The target is the uncharacterized 17.5 kDa protein in the tk-vs intergenic region of Enterobacteria phage T4.

Target sequence: MIVKYIKGDIVALFAEGKNIAHGCNCFHTMGSGVAGQLTKAFPKILEADKLQTEWGDVTKLGSYSVYEKYFRTHKAYCFNLYTQFQPGPNFEYSALMNCMLELNEFGENKLIKPTIYMPRIGAGIGKGNWDIIEGILDTYSSKLEIVIVDWEPLL

Starting nanobody: QLQLVESGGGLVQAGGSMRLSCAASGTILYFVVGWHRQAPGKQRELVAKIRNEYTKYDDSVKGRFTISRDNTKNTVYLQMNSLKVEDTAVYYCAAYRVPDPGYTYWGQGTQVTVSS

Structure prediction before any mutation:
């Protein structure tokens, strides 16, 4: 379930040991937007995409690869959600729904409902309708706590 | 552990049809499931795979073969039409999930023989 909206920086949240998710294409490209900033700070995010999936494989749509980062007291997860096939304005609602079904299964396997921080996946460059996307995120996440992160620079 | 059991192979005349089945011992909902084949003296090659509504076919079988799945039966099907002698091979069912390091479960294989 979406539990709140915050202003913040998803890269900083992952650096602090929070679980995060972001939208990805199927072509091993993470050069711009949120994905670009994440991989600049954490190159292993892209390495996980390349190690766990094939370049240009349409059958990874609706799944995710994962990078597990170890901290002193716990581990944090970065979920690479395959929400579009091609880069650019090609977000697919059914792909996000399938990603969330599988991600909710990850939550079912946890003793404590995990909190996952994410941007407005699909609403920017992907050209998705946020009202529809929000509904998908909320509907298919009964075993998760979702925090939507709207980027805002600290003044 | 996921176990995969193929069935439906055998002998068929060129131009004929055959349906292969792959029954899984557990849920395949989140798996990429597909068919590979190995002809004598050749490398094992992808034939077709499916995850949800997304399918991928080898160019040599496009328009002749159709992959489908029944999640309630944990079963994947390969409908093979307009069969050619070149389709003669052992056909293997395979399944994997993306989030782990690409671990693949394999079936035992079923022989498909296309006679002229």
């Amino acid at each position: 379930m979406i539990v709140k909206y915050i202003k913040g920086d998803i890269v900083a949240l992952f650096a602090e040991g929070k679980n995060i998710a972001h939208g990805c294409n199927c072509f091993h490209t993470m050069g711009s937007g949120v994905a670009g900033q994440l991989t600049k700070a954490f190159p292993k995010i892209l390495e996980a995409d390349k190690l766990q999936t094939e370049w240009g494989d349409v059958t990874k749509l609706g799944s995710y690869s994962v990078y597990e980062k170890y901290f002193r007291t716990h581990k944090a997860y970065c979920f690479n959600l395959y929400t579009q096939f091609q880069p650019g304005p090609n977000f697919e609602y059914s792909a996000l729904m399938n990603c969330m079904l599988e991600l909710n299964e990850f939550g079912e396997n946890k003793l404590i409902k995990p909190t996952i921080y994410m941007p407005r996946i699909g609403a920017g460059i992907g050209k998705g309708n946020w009202d529809i996307i929000e509904g998908i995120l909320d509907t298919y996440s009964s075993k998760l706590e979702i925090v939507i992160v709207d980027w805002e620079p600290l003044l | 552990q996921l176990q995969l059991v193929e069935s439906g192979g055998g002998l068929v005349q060129a131009g004929g049809s055959m349906r292969l089945s792959c029954a899984a011992s557990g849920t395949i909902l989140y798996f990429v499931v597909g068919w590979h084949r190995q002809a004598p003296g050749k490398q094992r090659e992808l034939v077709a795979k499916i995850r949800n509504e997304y399918t991928k076919y080898d160019d040599s079988v496009k328009g002749r073969f159709t992959i489908s799945r029944d999640n309630t039966k944990n079963t994947v099907y390969l409908q093979m039409n307009s069969l050619k002698v070149e389709d003669t091979a052992v056909y293997y069912c395979a399944a994997y999930r993306v989030p782990d390091p690409g671990y693949t479960y394999w079936g035992q294989g079923t022989q498909v023989t296309v006679s002229s």

All structures and binding outcomes here were computed, and none was checked by experiment.

## Mutant 1

Y54D/R97S replaced two binder residues. Tyr54 in CDR2 had rested against target Val58 and Leu61 and hydrogen-bonded to Glu92 and Ser94, while Arg97 in CDR3 had formed salt bridges with target Glu102 and Glu105. The pair was predicted to impair binding severely relative to the start. No reliable pose emerged, plausibly because removing a ring and a positive charge while adding an acid suited this acidic surface poorly.

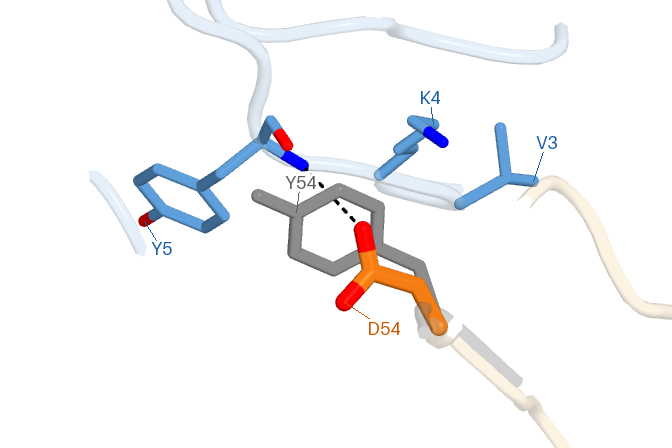
Y54D near target Val3, Lys4 and Tyr5, with the previous binder overlaid on the new pose (old side chain gray, new orange, target blue). These views use one predicted model apiece and draw its polar contacts as dashes; only those that persist from model to model count as bonds in the text.

## Mutant 2

Y30L/P99R changed Tyr30 in CDR1, which had lain against target Leu101, Glu102 and Glu105 and hydrogen-bonded to the Leu101 backbone, and Pro99 in CDR3, which had touched target Tyr64. It underperformed the start in silico. Arg99 added a hydrogen bond to target Tyr64 and a salt bridge to Glu105, but Leu30 reached only target Glu102. Reduced coverage of that helix may have outweighed the gains.

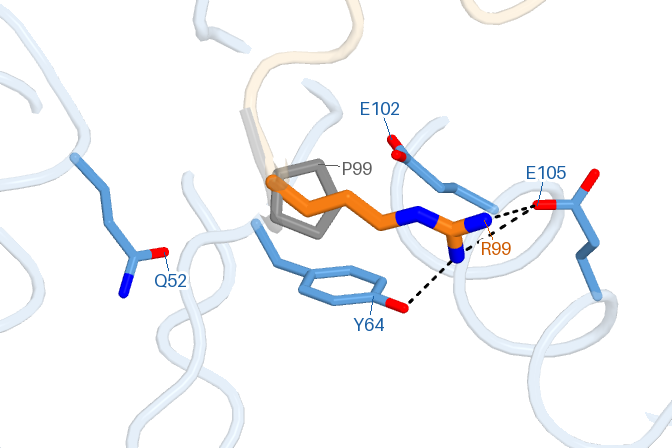
P99R with target Gln52, Tyr64, Glu102 and Glu105.

## Mutant 3

Y30R/F31Y altered the same helix-facing tyrosine and its neighbor Phe31, which had no stable target contact. Predicted binding was essentially unchanged, so the start remained the running best. Arg30 touched target Leu101 and paired with Glu102 and Glu105, while binder Tyr31 stayed unengaged. Charge pairing apparently compensated for the lost ring.

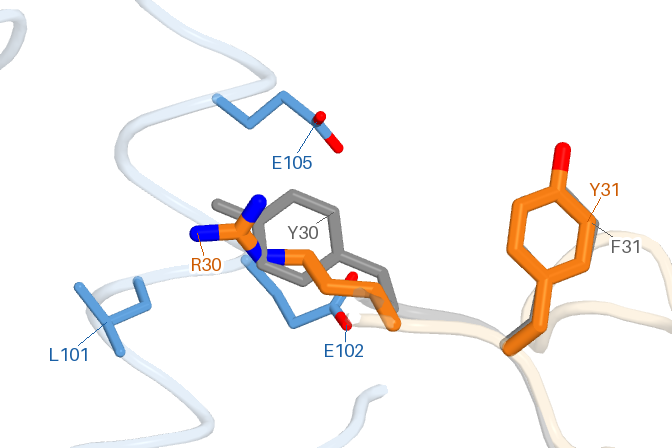
Y30R/F31Y with target Leu101, Glu102 and Glu105.

## Mutant 4

Y30R/P99F/T104Y combined that arginine with CDR3 mutations at Pro99, beside target Tyr64, and Thr104, which had no lasting contact. The calculation favored it, and it became the running best. Arg30 touched target Glu102 and paired with Glu105, Phe99 lay against target Tyr64, and Tyr104 remained free of the target. Phenylalanine may have offered the target's ring a broader surface, though no mutation was tested alone.

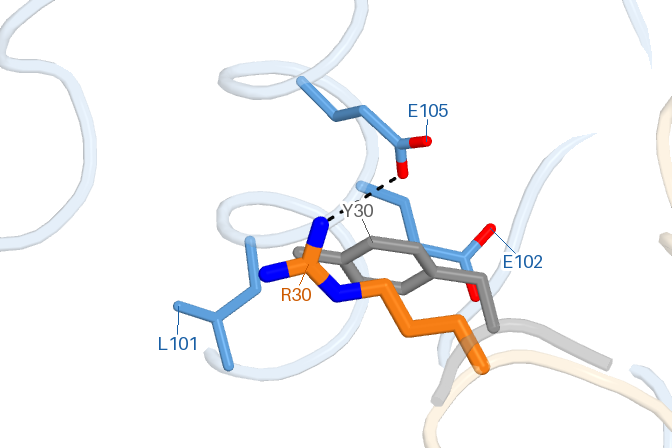
Y30R with target Leu101, Glu102 and Glu105.

## Mutant 5

R51S/P101L changed Pro101 in CDR3, beside target Gln52, and Arg51 in CDR2. The arginine had touched target Thr59 and Ser63, hydrogen-bonded to the Leu61 and Gly62 backbone, and paired with Glu102. The mutant was computed to be unfavorable against the running best. Leu101 still met target Gln52, but Ser51 reached only target Thr59, suggesting that lost length and charge were the cost.

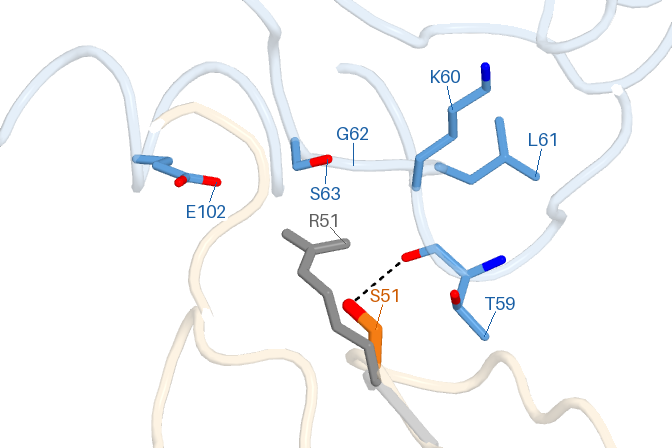
R51S with target Thr59 through Ser63 and Glu102.

## Mutant 6

K56A/G102D removed a CDR2 lysine that had paired with target Glu54 and touched Asp57, along with a noncontacting CDR3 glycine. The calculation showed little difference, and neither mutation was kept. Ala56 grazed target Thr59, and Asp102 found no partner. Binder Phe99 gained a backbone hydrogen bond with target Tyr64 while binder Arg51 lost some contacts, changes that may have canceled out.

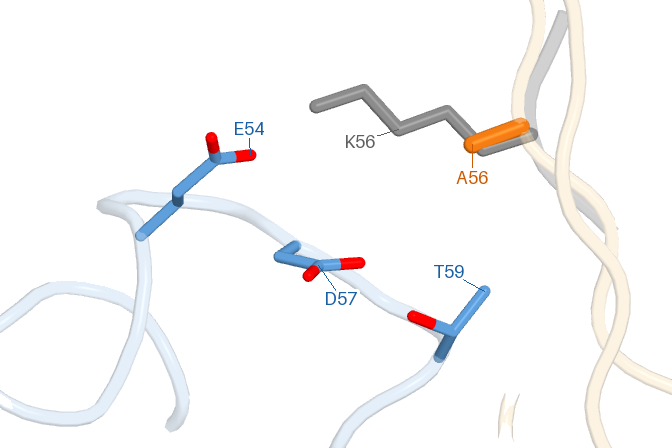
K56A with target Glu54, Asp57 and Thr59.

## Mutant 7

K49L/N52Y/T55K reworked CDR2. Lys49 had formed salt bridges with target Glu54 and Asp57 and touched Thr59, Asn52 had brushed target Asn98, and Thr55 had skimmed target Val58 and Thr59. The calculation strongly disfavored the trio and could not place the binder reliably. Losing the lysine's charge pairing was one possible cause, and crowding by the two larger residues another.

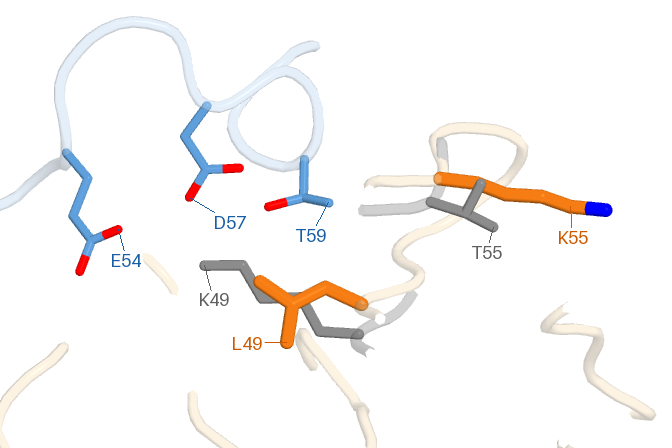
K49L/T55K with target Glu54, Asp57 and Thr59.

## Mutant 8

R97Y/P101Y put tyrosines in place of Arg97, the partner of target Glu102 and Glu105, and Pro101, next to target Gln52. It underperformed badly in silico, with no dependable pose. As in mutant 1, the result suggested a need for positive charge at position 97, although a second mutation again clouded the cause.

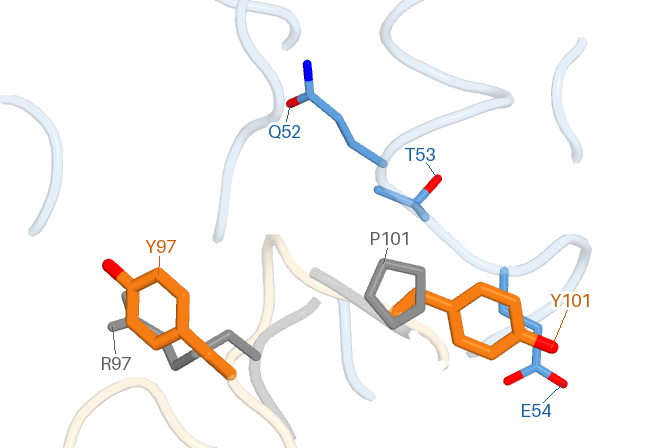
R97Y/P101Y near target Gln52, Thr53 and Glu54, with the previous binder overlaid on the new pose.

## Mutant 9

K56A/Y103K again removed the lysine beside target Glu54 and Asp57, this time also replacing Tyr103, a CDR3 residue without stable contacts. It was predicted to improve binding slightly and became the running best. Ala56 grazed target Thr59, and the backbone bond from binder Phe99 to target Tyr64 reappeared, now without losses at binder Arg51. Lys103 had no steady partner, but its charge may have suited the acidic site better than the aspartate of mutant 6.

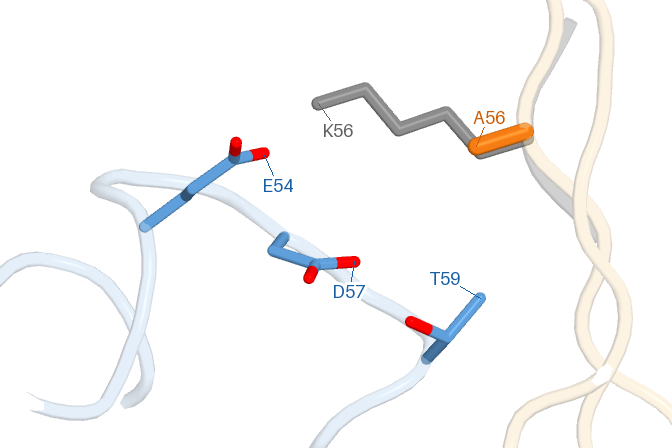
K56A with target Glu54, Asp57 and Thr59.

## Mutant 10

R30V/R51S/P101L repeated the mutations of mutant 5 and shortened Arg30, which had touched target Leu101 and Glu102 and paired with Glu105. This combination was predicted to impair binding. Val30 retained only target Glu102, Ser51 only target Thr59, and Leu101 stayed on target Gln52. Giving up two salt bridges to the target helix was the likely reason.

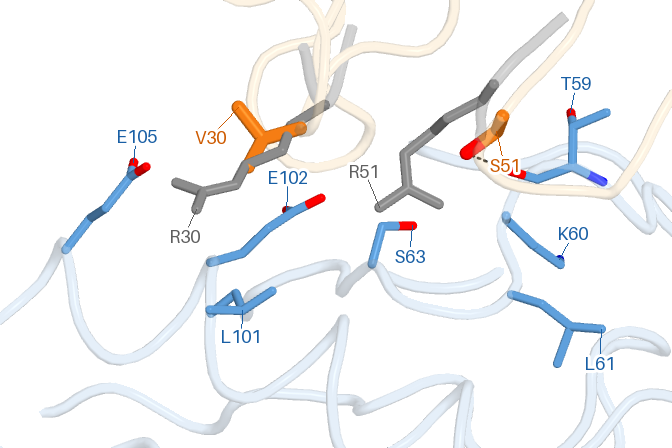
R30V/R51S with target Thr59, Leu61, Ser63, Leu101, Glu102 and Glu105.

## Mutant 11

R30V/V32Y/R51H replaced the same two arginines, partners of target Glu105 and Glu102, and enlarged Val32 in CDR1, which had only brushed target Thr59. It was computed to be highly unfavorable. No trustworthy pose remained. Histidine, shorter and mostly neutral, probably substituted poorly for arginine, and the tyrosine may have lacked room.

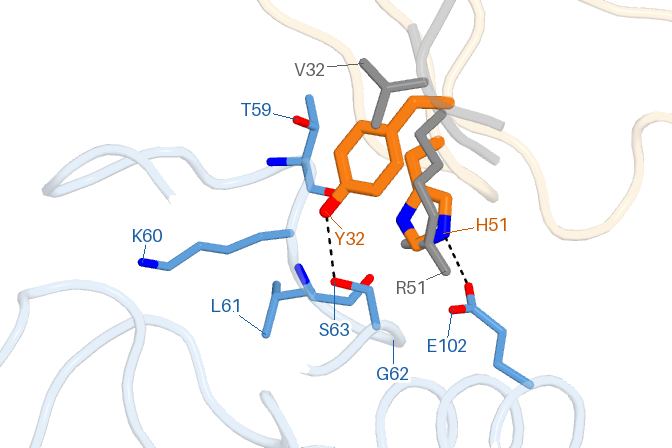
V32Y/R51H with target Thr59 through Ser63 and Glu102.

## Mutant 12

R51K/V98P changed Arg51, which had held target Glu102 and the backbone of Thr59, Leu61 and Gly62, and Val98 in CDR3, which had sat against target Lys60 and Ser63. The mutant was heavily disfavored by the calculation. Lys51 kept only the salt bridge to target Glu102, and Pro98 touched only target Ser63. Binder Arg97 also lost its bridge to target Glu102. Proline may have distorted CDR3, though this mutant could not separate the two mutations.

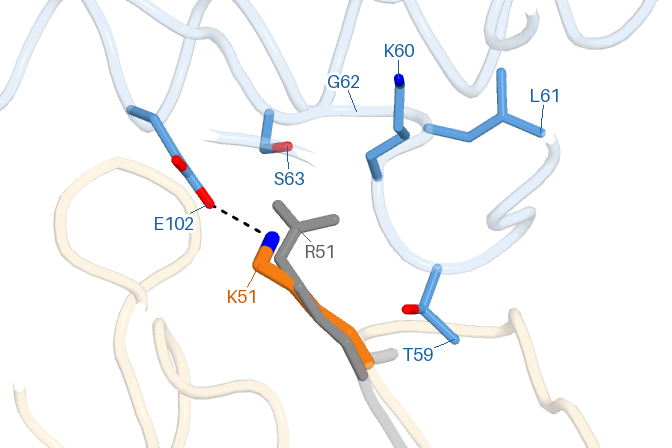
R51K with target Thr59 through Ser63 and Glu102.

## Mutant 13

R30Y/R51K restored the original tyrosine in place of Arg30, the partner of target Glu105, and again replaced the backbone-binding Arg51. It outperformed the running best in silico and took its place. Tyr30 covered target Leu101, Glu102 and Glu105, while Lys51 touched target Thr59, hydrogen-bonded to Ser63 and paired with Glu102.

Nearby, binder Asn52 settled against target Asn98, and binder Glu53 and Tyr54 gained hydrogen bonds to target Ser94 and Glu92, respectively. A better-seated CDR2 may have outweighed a lost salt bridge between binder Lys49 and target Glu54. Lysine was evidently acceptable at 51, pointing to V98P as the likelier liability in mutant 12.

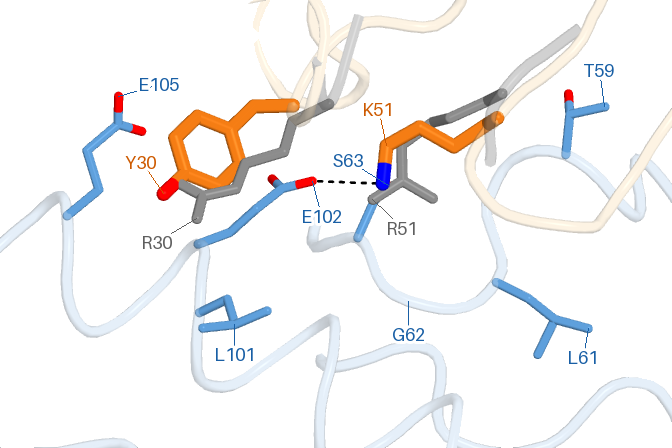
R30Y/R51K with target Thr59, Ser63, Leu101, Glu102 and Glu105.

## Mutant 14

V98I/F99Y added a methyl group to Val98, against target Lys60 and Ser63, and a hydroxyl to Phe99, against target Tyr64. Together they were predicted to impair binding greatly. Both new residues kept the same partners, so the contacts did not explain the result.

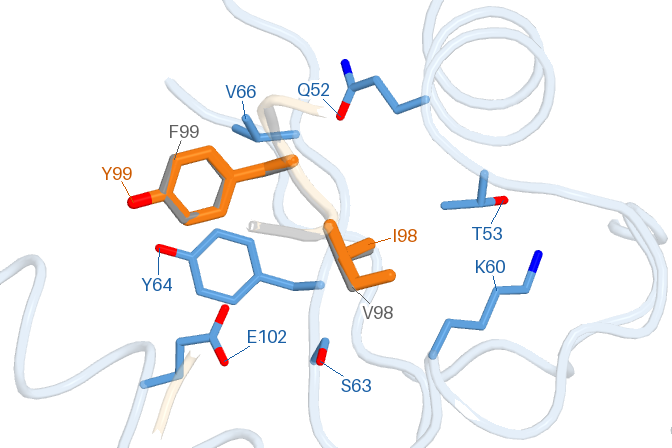
V98I/F99Y with target Lys60, Ser63, Tyr64 and surrounding residues.

## Mutant 15

Y30N/V98I replaced the tyrosine spanning target Leu101, Glu102 and Glu105, and again enlarged the valine beside target Lys60 and Ser63. The calculation disfavored it. Asn30 touched target Glu102 and hydrogen-bonded to Glu105 but missed Leu101, while Ile98 kept valine's partners. CDR2 lost hydrogen bonds to target Ser63 and Ser94. Either reduced helix coverage or extra bulk at position 98 could have been responsible.

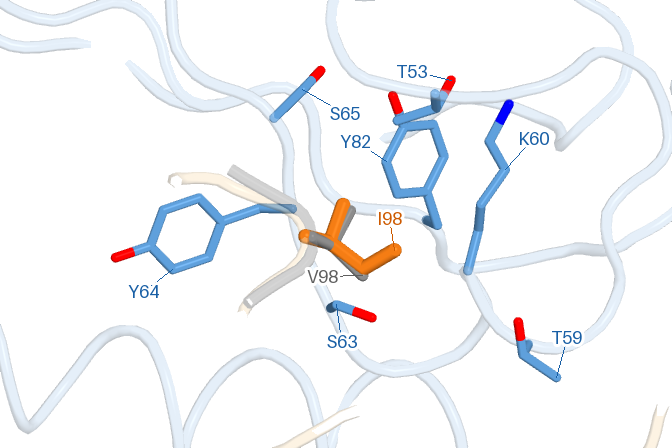
V98I with target Lys60, Ser63, Tyr64 and surrounding residues.

## What the predictions favor

Mutant 13 was the best overall and far outperformed the start in silico, with a confidently modelled interface. It carried R51K/K56A/P99F/Y103K/T104Y.

Final nanobody: QLQLVESGGGLVQAGGSMRLSCAASGTILYFVVGWHRQAPGKQRELVAKIKNEYTAYDDSVKGRFTISRDNTKNTVYLQMNSLKVEDTAVYYCAAYRVFDPGKYYWGQGTQVTVSS

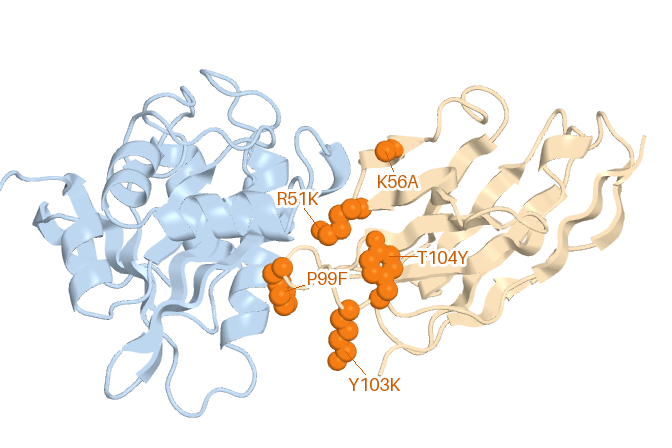
The final complex, with the target pale blue, the binder pale orange and side chains that differ from the start as orange spheres.

The predictions favor long, positively charged binder side chains facing the target's acids: Lys49 at Asp57, lysine or arginine at position 51 reaching Glu102, and Arg97 at Glu102 and Glu105. Around these they favor binder aromatics, with Tyr30 along the target helix from Leu101 to Glu105, Tyr54 on target Val58 and Leu61, and Phe99 on target Tyr64. Arginine was also tolerated at 30, and Lys56 was dispensable. In CDR3, they favor keeping compact Val98 against target Lys60 and Ser63, and Pro101 against target Gln52.

The calculations argue against neutral residues at binder positions 49, 51 and 97, smaller side chains at 30, aspartate at 54, and proline or isoleucine at 98. Every mutant combined mutations, so these single-position preferences remain inferences.